The target is a winged helix-turn-helix transcriptional regulator from Mycobacteriales.

Target sequence: MERIGLRSPAQLSEVDGSICYCKCMSRRSYQQYCGLAESLDLLGERWTLLIVRDLLTGPKRYTDLHARLTGIGTGLLSERLRDLESAGVIQKAVLPPPAASTVYELTQSGEELRPMLFGLIRWGSKRLGEPGENQAIDAESFALALGARLESKLTGINGLFEFNVDGRPIRLHINDGRITVAASQTASPLATITTDTATLVALNAGTRSLSDALARGDIAGAGDPEAIGALITAFAE

Starting binder sequence: GSLTPEQIALVEEALRDLETMENPESYDHLANDMLEPARIALAGGDDADDETRARVVREVQAMTADEQVAELRRLYEEAKAQ

Predicted structure:
Amino acid sequence: MERIGLRSPAQLSEVDGSICYCKCMSRRSYQQYCGLAESLDLLGERWTLLIVRDLLTGPKRYTDLHARLTGIGTGLLSERLRDLESAGVIQKAVLPPPAASTVYELTQSGEELRPMLFGLIRWGSKRLGEPGENQAIDAESFALALGARLESKLTGINGLFEFNVDGRPIRLHINDGRITVAASQTASPLATITTDTATLVALNAGTRSLSDALARGDIAGAGDPEAIGALITAFAE
Amino acid sequence: GSLTPEQIALVEEALRDLETMENPESYDHLANDMLEPARIALAGGDDADDETRARVVREVQAMTADEQVAELRRLYEEAKAQ
Repeated sequence: MERIGLRSPAQLSEVDGSICYCKCMSRRSYQQYCGLAESLDLLGERWTLLIVRDLLTGPKRYTDLHARLTGIGTGLLSERLRDLESAGVIQKAVLPPPAASTVYELTQSGEELRPMLFGLIRWGSKRLGEPGENQAIDAESFALALGARLESKLTGINGLFEFNVDGRPIRLHINDGRITVAASQTASPLATITTDTATLVALNAGTRSLSDALARGDIAGAGDPEAIGALITAFAE
Repeated sequence: GSLTPEQIALVEEALRDLETMENPESYDHLANDMLEPARIALAGGDDADDETRARVVREVQAMTADEQVAELRRLYEEAKAQ
């Protein structure tokens, strides 16, 4: 079997006779000396920022990414991952036992995109309507929303937290301000926060205050009072 | 273990893409990214112990991409026959 990748001759050009930066002049370059245009040459393809988004909550296997990116084809996901890896934004790693899996993770360069992705999440969240009446928030989506709102404000808080939303537990690690979805439930959480989706939506939209939700019992915390207090303080700011 | 119908469908889609994929780096990535989880699923999936999963990862990484695709096709045909 022969799998030679061929570039279209029409997309190649030669400058100065020696070489090509024709990838920059070929199909996905804006050809502008501008940091935003340069960023979009890499990140502006469909699915690419969603892949980076899904790595903000920790390393993922290929099949984890495919399952979350409903409708992406297997070949396209592979191509996007290769492009991001070639650009130094992500890397493959093999996790040691017990996880023992090949995963994709953000590099140090990829981590620099985190505040920008969170900015996009916050900006886009203002345009969300209410979720469907029966839409449950999955753990990864909750972690992203919480991270976009609070990660910069949670420095110094470390531990396992549980969020019971509509009676469904979501467990998150907070480590030095970073929020990831917990893969194990063997440890006791430092604190458990109990609430529902409607309260979370209203708090995120600013249509209810945290103090009102606490007073009405629509959100409650149990466990380490310092951890709960830190979350309340971070959220109120 | 066995492959679920969802896993079989995913492998089928990937094998079609691998047959027409022209970029060799993308081919190599897709071959590995599909074979490893298929082999882990057959070795017990979530119930496989740590040593079994680590062994599968090492065995898959020792294959060339062409060997990985051949093995993936073999696993697909066996799963489809059941």

All structures and binding effects described here are computed, not measured.

## Trial 1: L18S and D33S

With L18S and D33S, the binder is much less likely to bind, by the model. Its Asp33 had formed a salt bridge with target Lys92 and a hydrogen bond with Tyr104, while its Leu18 had no lasting target contact. The variant cannot be placed reliably, so the cause is unclear. The starting sequence remains the working design.

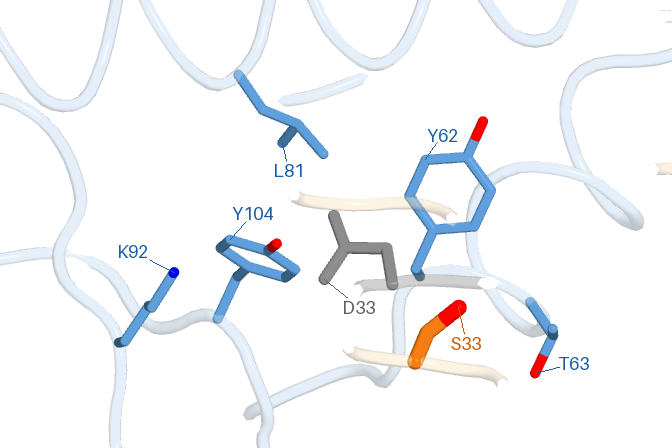
D33S near target Tyr62, Lys92 and Tyr104, with the old side chain gray, the new one orange and target residues blue. Each close-up shows one of several predicted models, with close polar atoms joined by dashes; the description keeps to bonds found in a majority of the models.

## Trial 2: E22G and D66E

E22G and D66E leave predicted binding essentially unchanged. These binder positions, in a loop and helix 4, make no persistent target contact before or after, which probably explains the tolerance. Neither substitution is kept.

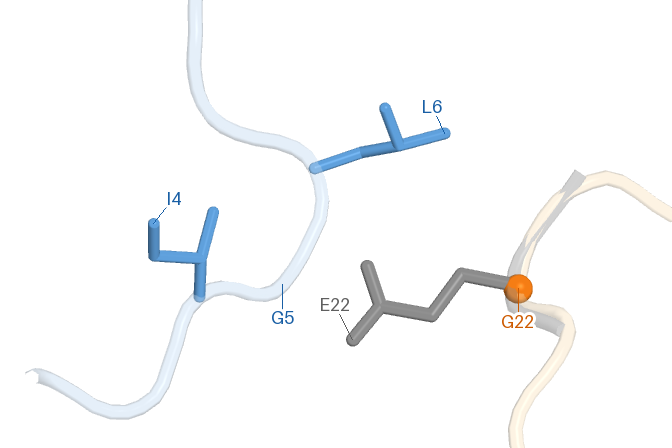
E22G with target Ile4, Gly5 and Leu6.

## Trial 3: E22D and E36K

E22D with E36K is predicted to diminish binding sharply, and both are dropped. No dependable bound structure emerges. Binder Glu36 had hydrogen-bonded to the side chain and backbone of target Thr102, and lysine cannot accept such bonds. Since position 22 tolerated glycine, E36K is the likelier cause, though it is not tested alone.

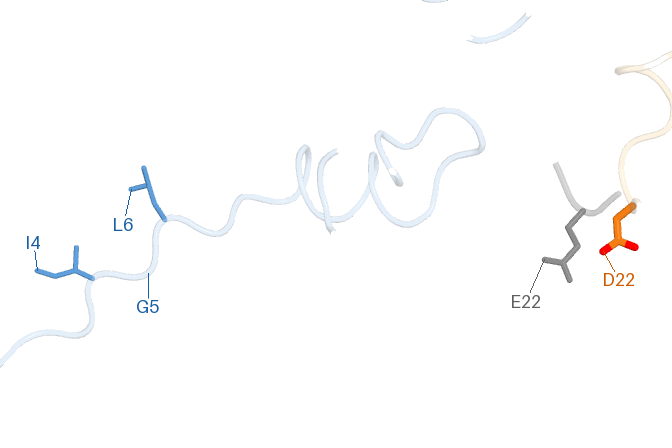
E22D with target Ile4, Gly5 and Leu6.

## Trial 4: N32T, P37F and I40T

The modelled interaction gets stronger with N32T, P37F and I40T, all in helix 2. Binder Phe37 rests against target Thr63 as proline did, but offers more nonpolar surface and may regularize the helix. Thr32 only grazes target Lys92, Thr40 gives up a faint contact with Ala100, and binder Ser26 loses its hydrogen bonds to target Ser78 and Arg82. No single substitution can be credited, and all three enter the working design.

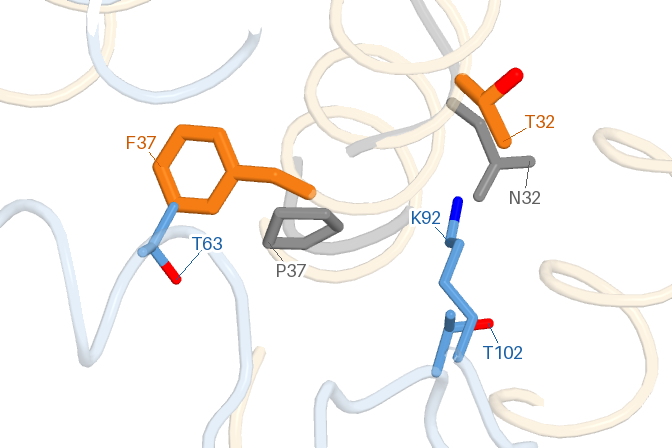
P37F and N32T with target Thr63, Lys92 and Thr102.

## Trial 5: N23D

N23D makes no appreciable difference to predicted binding and is not kept. In the current working design this loop position stays clear of the target as either asparagine or aspartate, so the added charge finds no partner there.

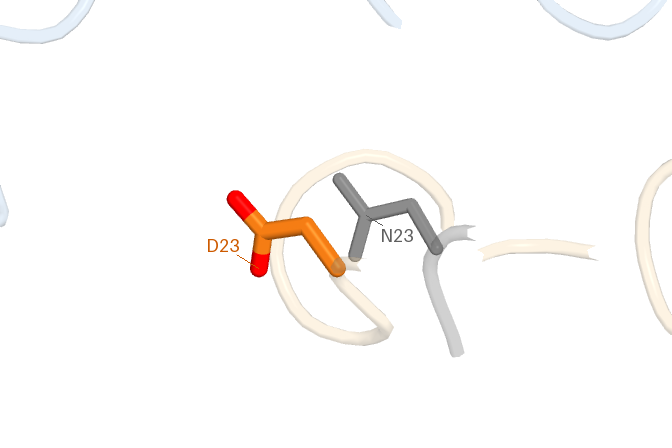
N23D, with no target residue close enough to be drawn.

## Trial 6: E13S, D46E and R53Q

E13S, D46E and R53Q give a poorer predicted binder and are discarded. Binder Ser13 still hydrogen-bonds to target Thr74 but lacks glutamate's packing, and position 46 stays out of contact. Binder Arg53 had bonded to the backbone of target Pro98, whereas the shorter glutamine only skims that loop. Binder Glu36 also loses its bond to the Thr102 backbone, and Leu10 its contact with Thr74, so several losses may contribute.

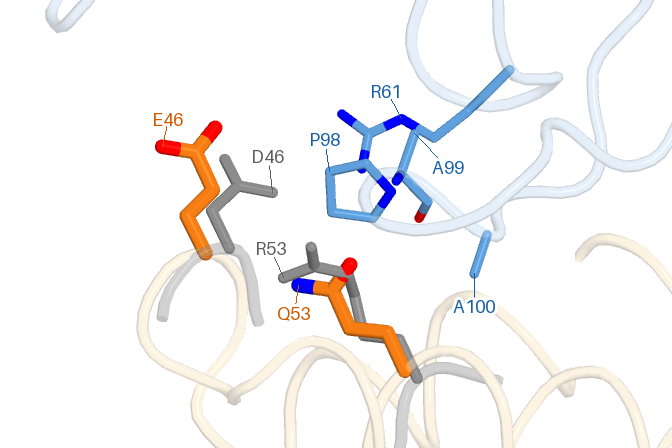
R53Q and D46E with target Arg61, Pro98, Ala99 and Ala100.

## Trial 7: L10F and D17V

Together, L10F and D17V are predicted to destabilize the complex. Binder Phe10 extends leucine's contacts to target Tyr62 and Thr63. Val17, however, cannot make aspartate's hydrogen bonds to target Thr74 and the Gly75 backbone, and binder Ala14 slips off Thr74. The lost polar anchoring may outweigh the extra packing. The working design stays as it is.

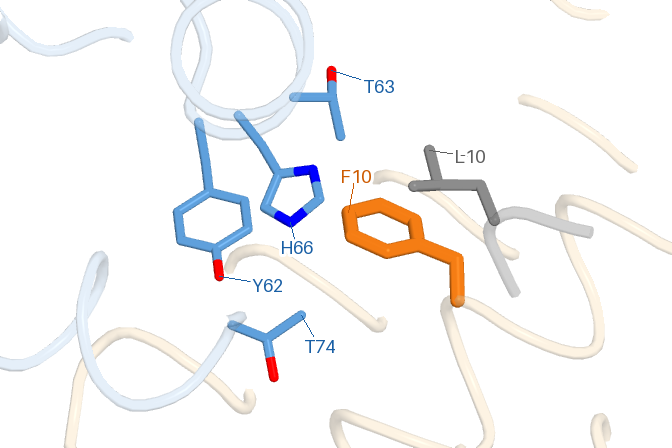
L10F with target Tyr62, Thr63, His66 and Thr74.

## Trial 8: D33G

D33G is predicted to boost binding and joins the working design. This comes despite losing aspartate's salt bridge to target Lys92 and hydrogen bond to Tyr104, along with packing by binder Leu10 and Ala14. Removing the side chain may let helix 2 settle differently: binder His29 now reaches target Leu81, and Ser26 regains a backbone hydrogen bond to Ser78. Binder Asp28 also comes close to the like-charged target Glu85. The aspartate is evidently dispensable here, so the trial 1 result may reflect L18S or a poor fit of serine.

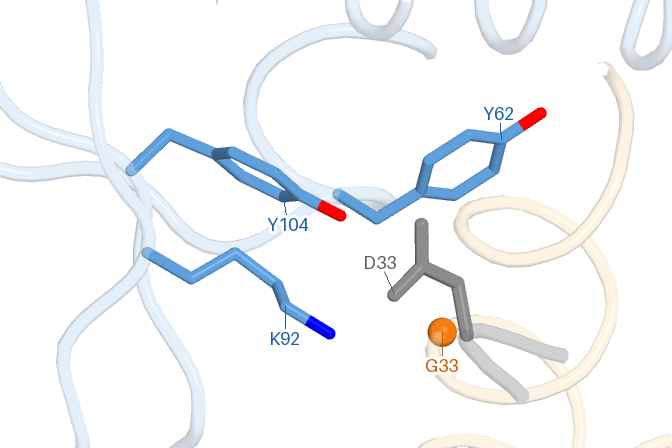
D33G with target Tyr62, Lys92 and Tyr104.

## Trial 9: D17N and H29N

The modelled interaction weakens with D17N and H29N, and neither is retained. Binder Asn17 keeps the hydrogen bond to target Thr74 but loses the one to the Gly75 backbone. Binder His29 had nestled among target Ser78, Leu81, Arg82, Lys92 and Tyr104, bonding to Glu85 and Tyr104. The smaller asparagine engages only Ser78 and Tyr104, suggesting that the ring fills this site better, although D17N may share the cost.

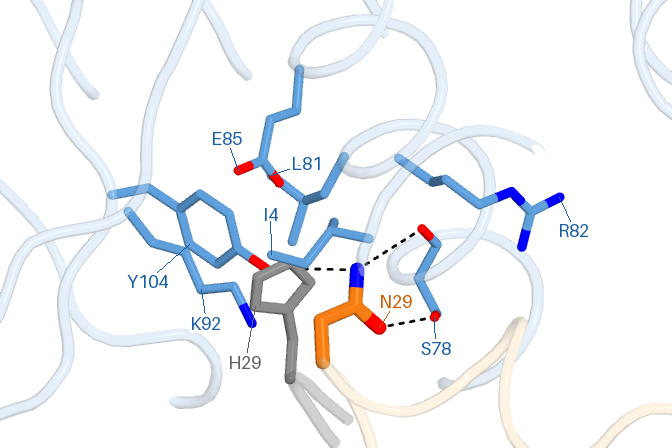
H29N with target Ser78, Leu81, Arg82, Glu85, Lys92 and Tyr104.

## Trial 10: D46E and R53Y

D46E plus R53Y makes the design less likely to bind, by the model, so the pair is set aside. Binder position 46 again makes no contact. Tyr53 lies against target Ala100 but forfeits arginine's hydrogen bond to the Pro98 backbone. As in trial 6, that bond looks useful, though D46E accompanies both replacements.

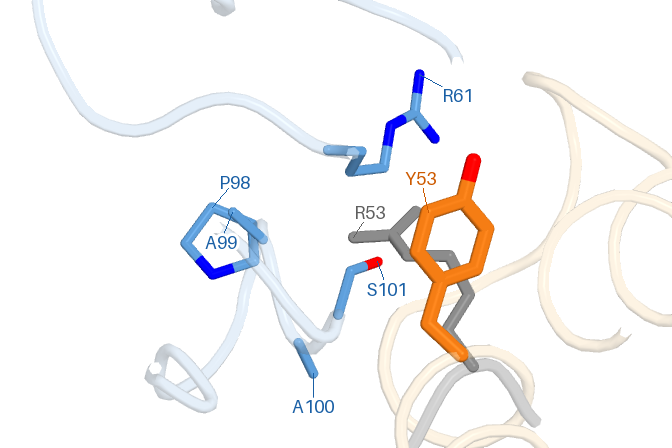
R53Y with target Pro98, Ala99, Ala100 and Ser101.

## Trial 11: N23D and D28E

N23D with D28E yields a better predicted binder, which becomes the working design. Binder Asp28 had paired with target Arg82 while sitting near Glu85. Glu28 engages neither, and Asp23 takes over the salt bridge, plausibly keeping the attraction without the repulsion. Binder Ala14, Glu25 and Ser26 gain packing, while the backbone bonds from Ser26 and Leu30 to target Ser78 disappear. N23D was neutral in trial 5, so any benefit from it seems to depend on its surroundings.

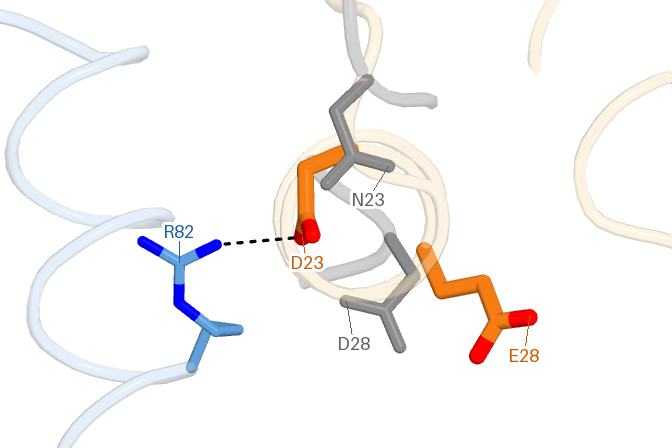
N23D and D28E with target Arg82.

## Trial 12: L10D, F37L and V57M

L10D, F37L and V57M are predicted to destabilize the complex severely and are not adopted. Binder Asp10 is as peripheral as leucine was, Leu37 still meets target Thr63, and Met57 adds Ala100 to valine's contact with Ser101. Binder Arg53 loses its bond to target Pro98, and Ala14 leaves Thr74. These modest shifts do not fully explain so large a drop.

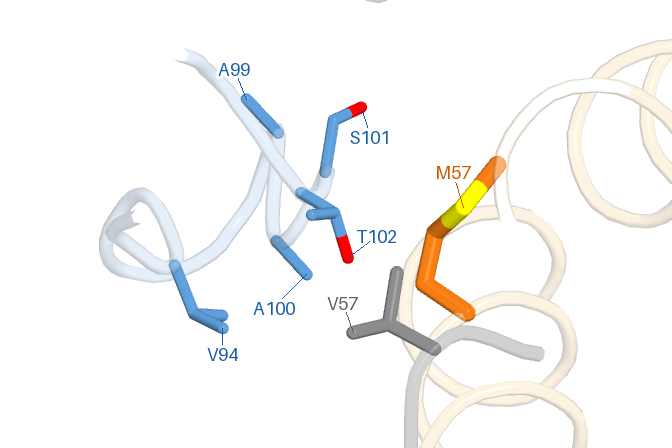
V57M with target Val94, Ala100, Ser101 and Thr102.

## Trial 13: D23N and S26D

Predicted binding diminishes with D23N and S26D, and the working design is unchanged. The salt bridge to target Arg82 moves from binder position 23 to Asp26, leaving Asn23 in only glancing contact. Backbone bonds to target Ser78 return, but binder Ala14 loses Thr74. Where the acid sits may matter more than simply having a salt bridge.

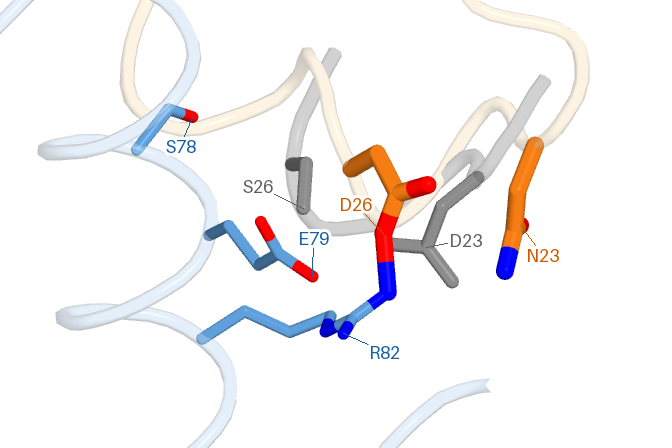
S26D and D23N with target Ser78, Glu79 and Arg82.

## Trial 14: E13K, E36Y and A54S

The modelled interaction gets far weaker with E13K, E36Y and A54S, so none is carried forward. Binder Lys13 loses glutamate's hydrogen bond to the backbone of target Thr74. Tyr36 turns to target Ala100 and Ser101, abandoning Thr102, and binder Gln61 loses its bond to Thr102 too. Ser54 remains marginal, like alanine. Disrupting two polar anchors at once is a plausible cause.

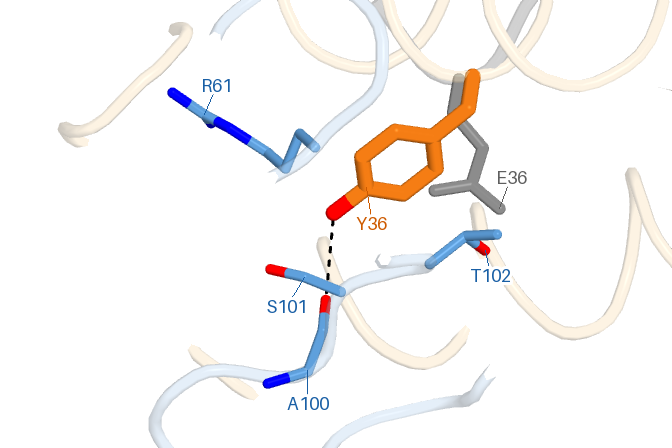
E36Y with target Ala100, Ser101 and Thr102.

## Trial 15: F37Y

With F37Y, the modelled interaction stays about as strong. Either binder ring leans on target Thr63, and the added hydroxyl gains no target hydrogen bond. Phe37 is retained.

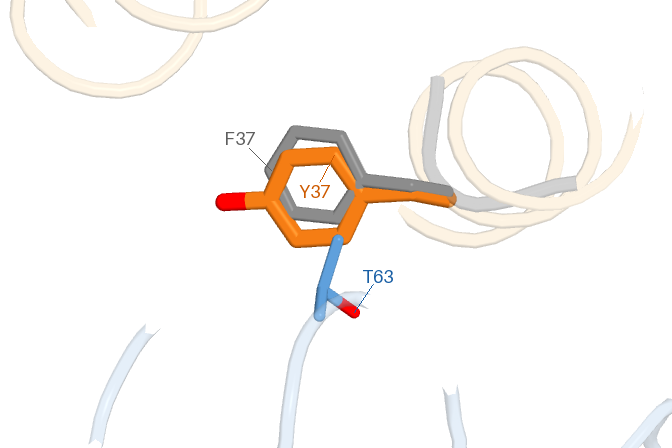
F37Y with target Thr63.

## What the target wants

The best design is that of trial 11, a far better predicted binder than the start. It carries N23D, D28E, N32T, D33G, P37F and I40T.

Final binder sequence: GSLTPEQIALVEEALRDLETMEDPESYEHLATGMLEFARTALAGGDDADDETRARVVREVQAMTADEQVAELRRLYEEAKAQ

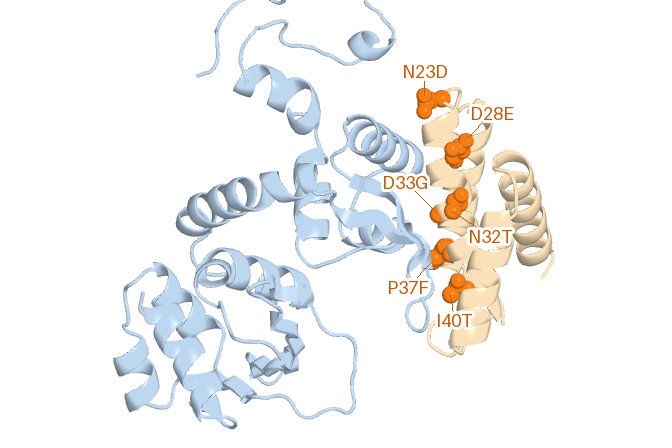
The final complex, with the target pale blue, the binder pale orange and side chains that differ from the start as orange spheres.

The predictions favor acidic side chains at binder positions 13 and 17, hydrogen-bonding to target Thr74 and Gly75, and at 23, pairing with Arg82. On binder helix 2 they favor His29 among target Leu81, Glu85 and Tyr104, glycine at 33, Glu36 bonded to Thr102, and an aromatic ring at 37 against Thr63. Binder Leu30 and Met34, never varied, supply nonpolar contact with target Tyr62. On helix 3, Arg53 reaches the backbone of target Pro98, and Gln61 bonds to Thr102.

The predictions argue against lysine at binder positions 13 or 36, replacing Asp17, His29 or Arg53, and moving the acid from 23 to 26. An acid close to target Glu85 also seems worth avoiding. Most of these preferences are inferred from substitutions made together, so they are less certain than the isolated gain from D33G.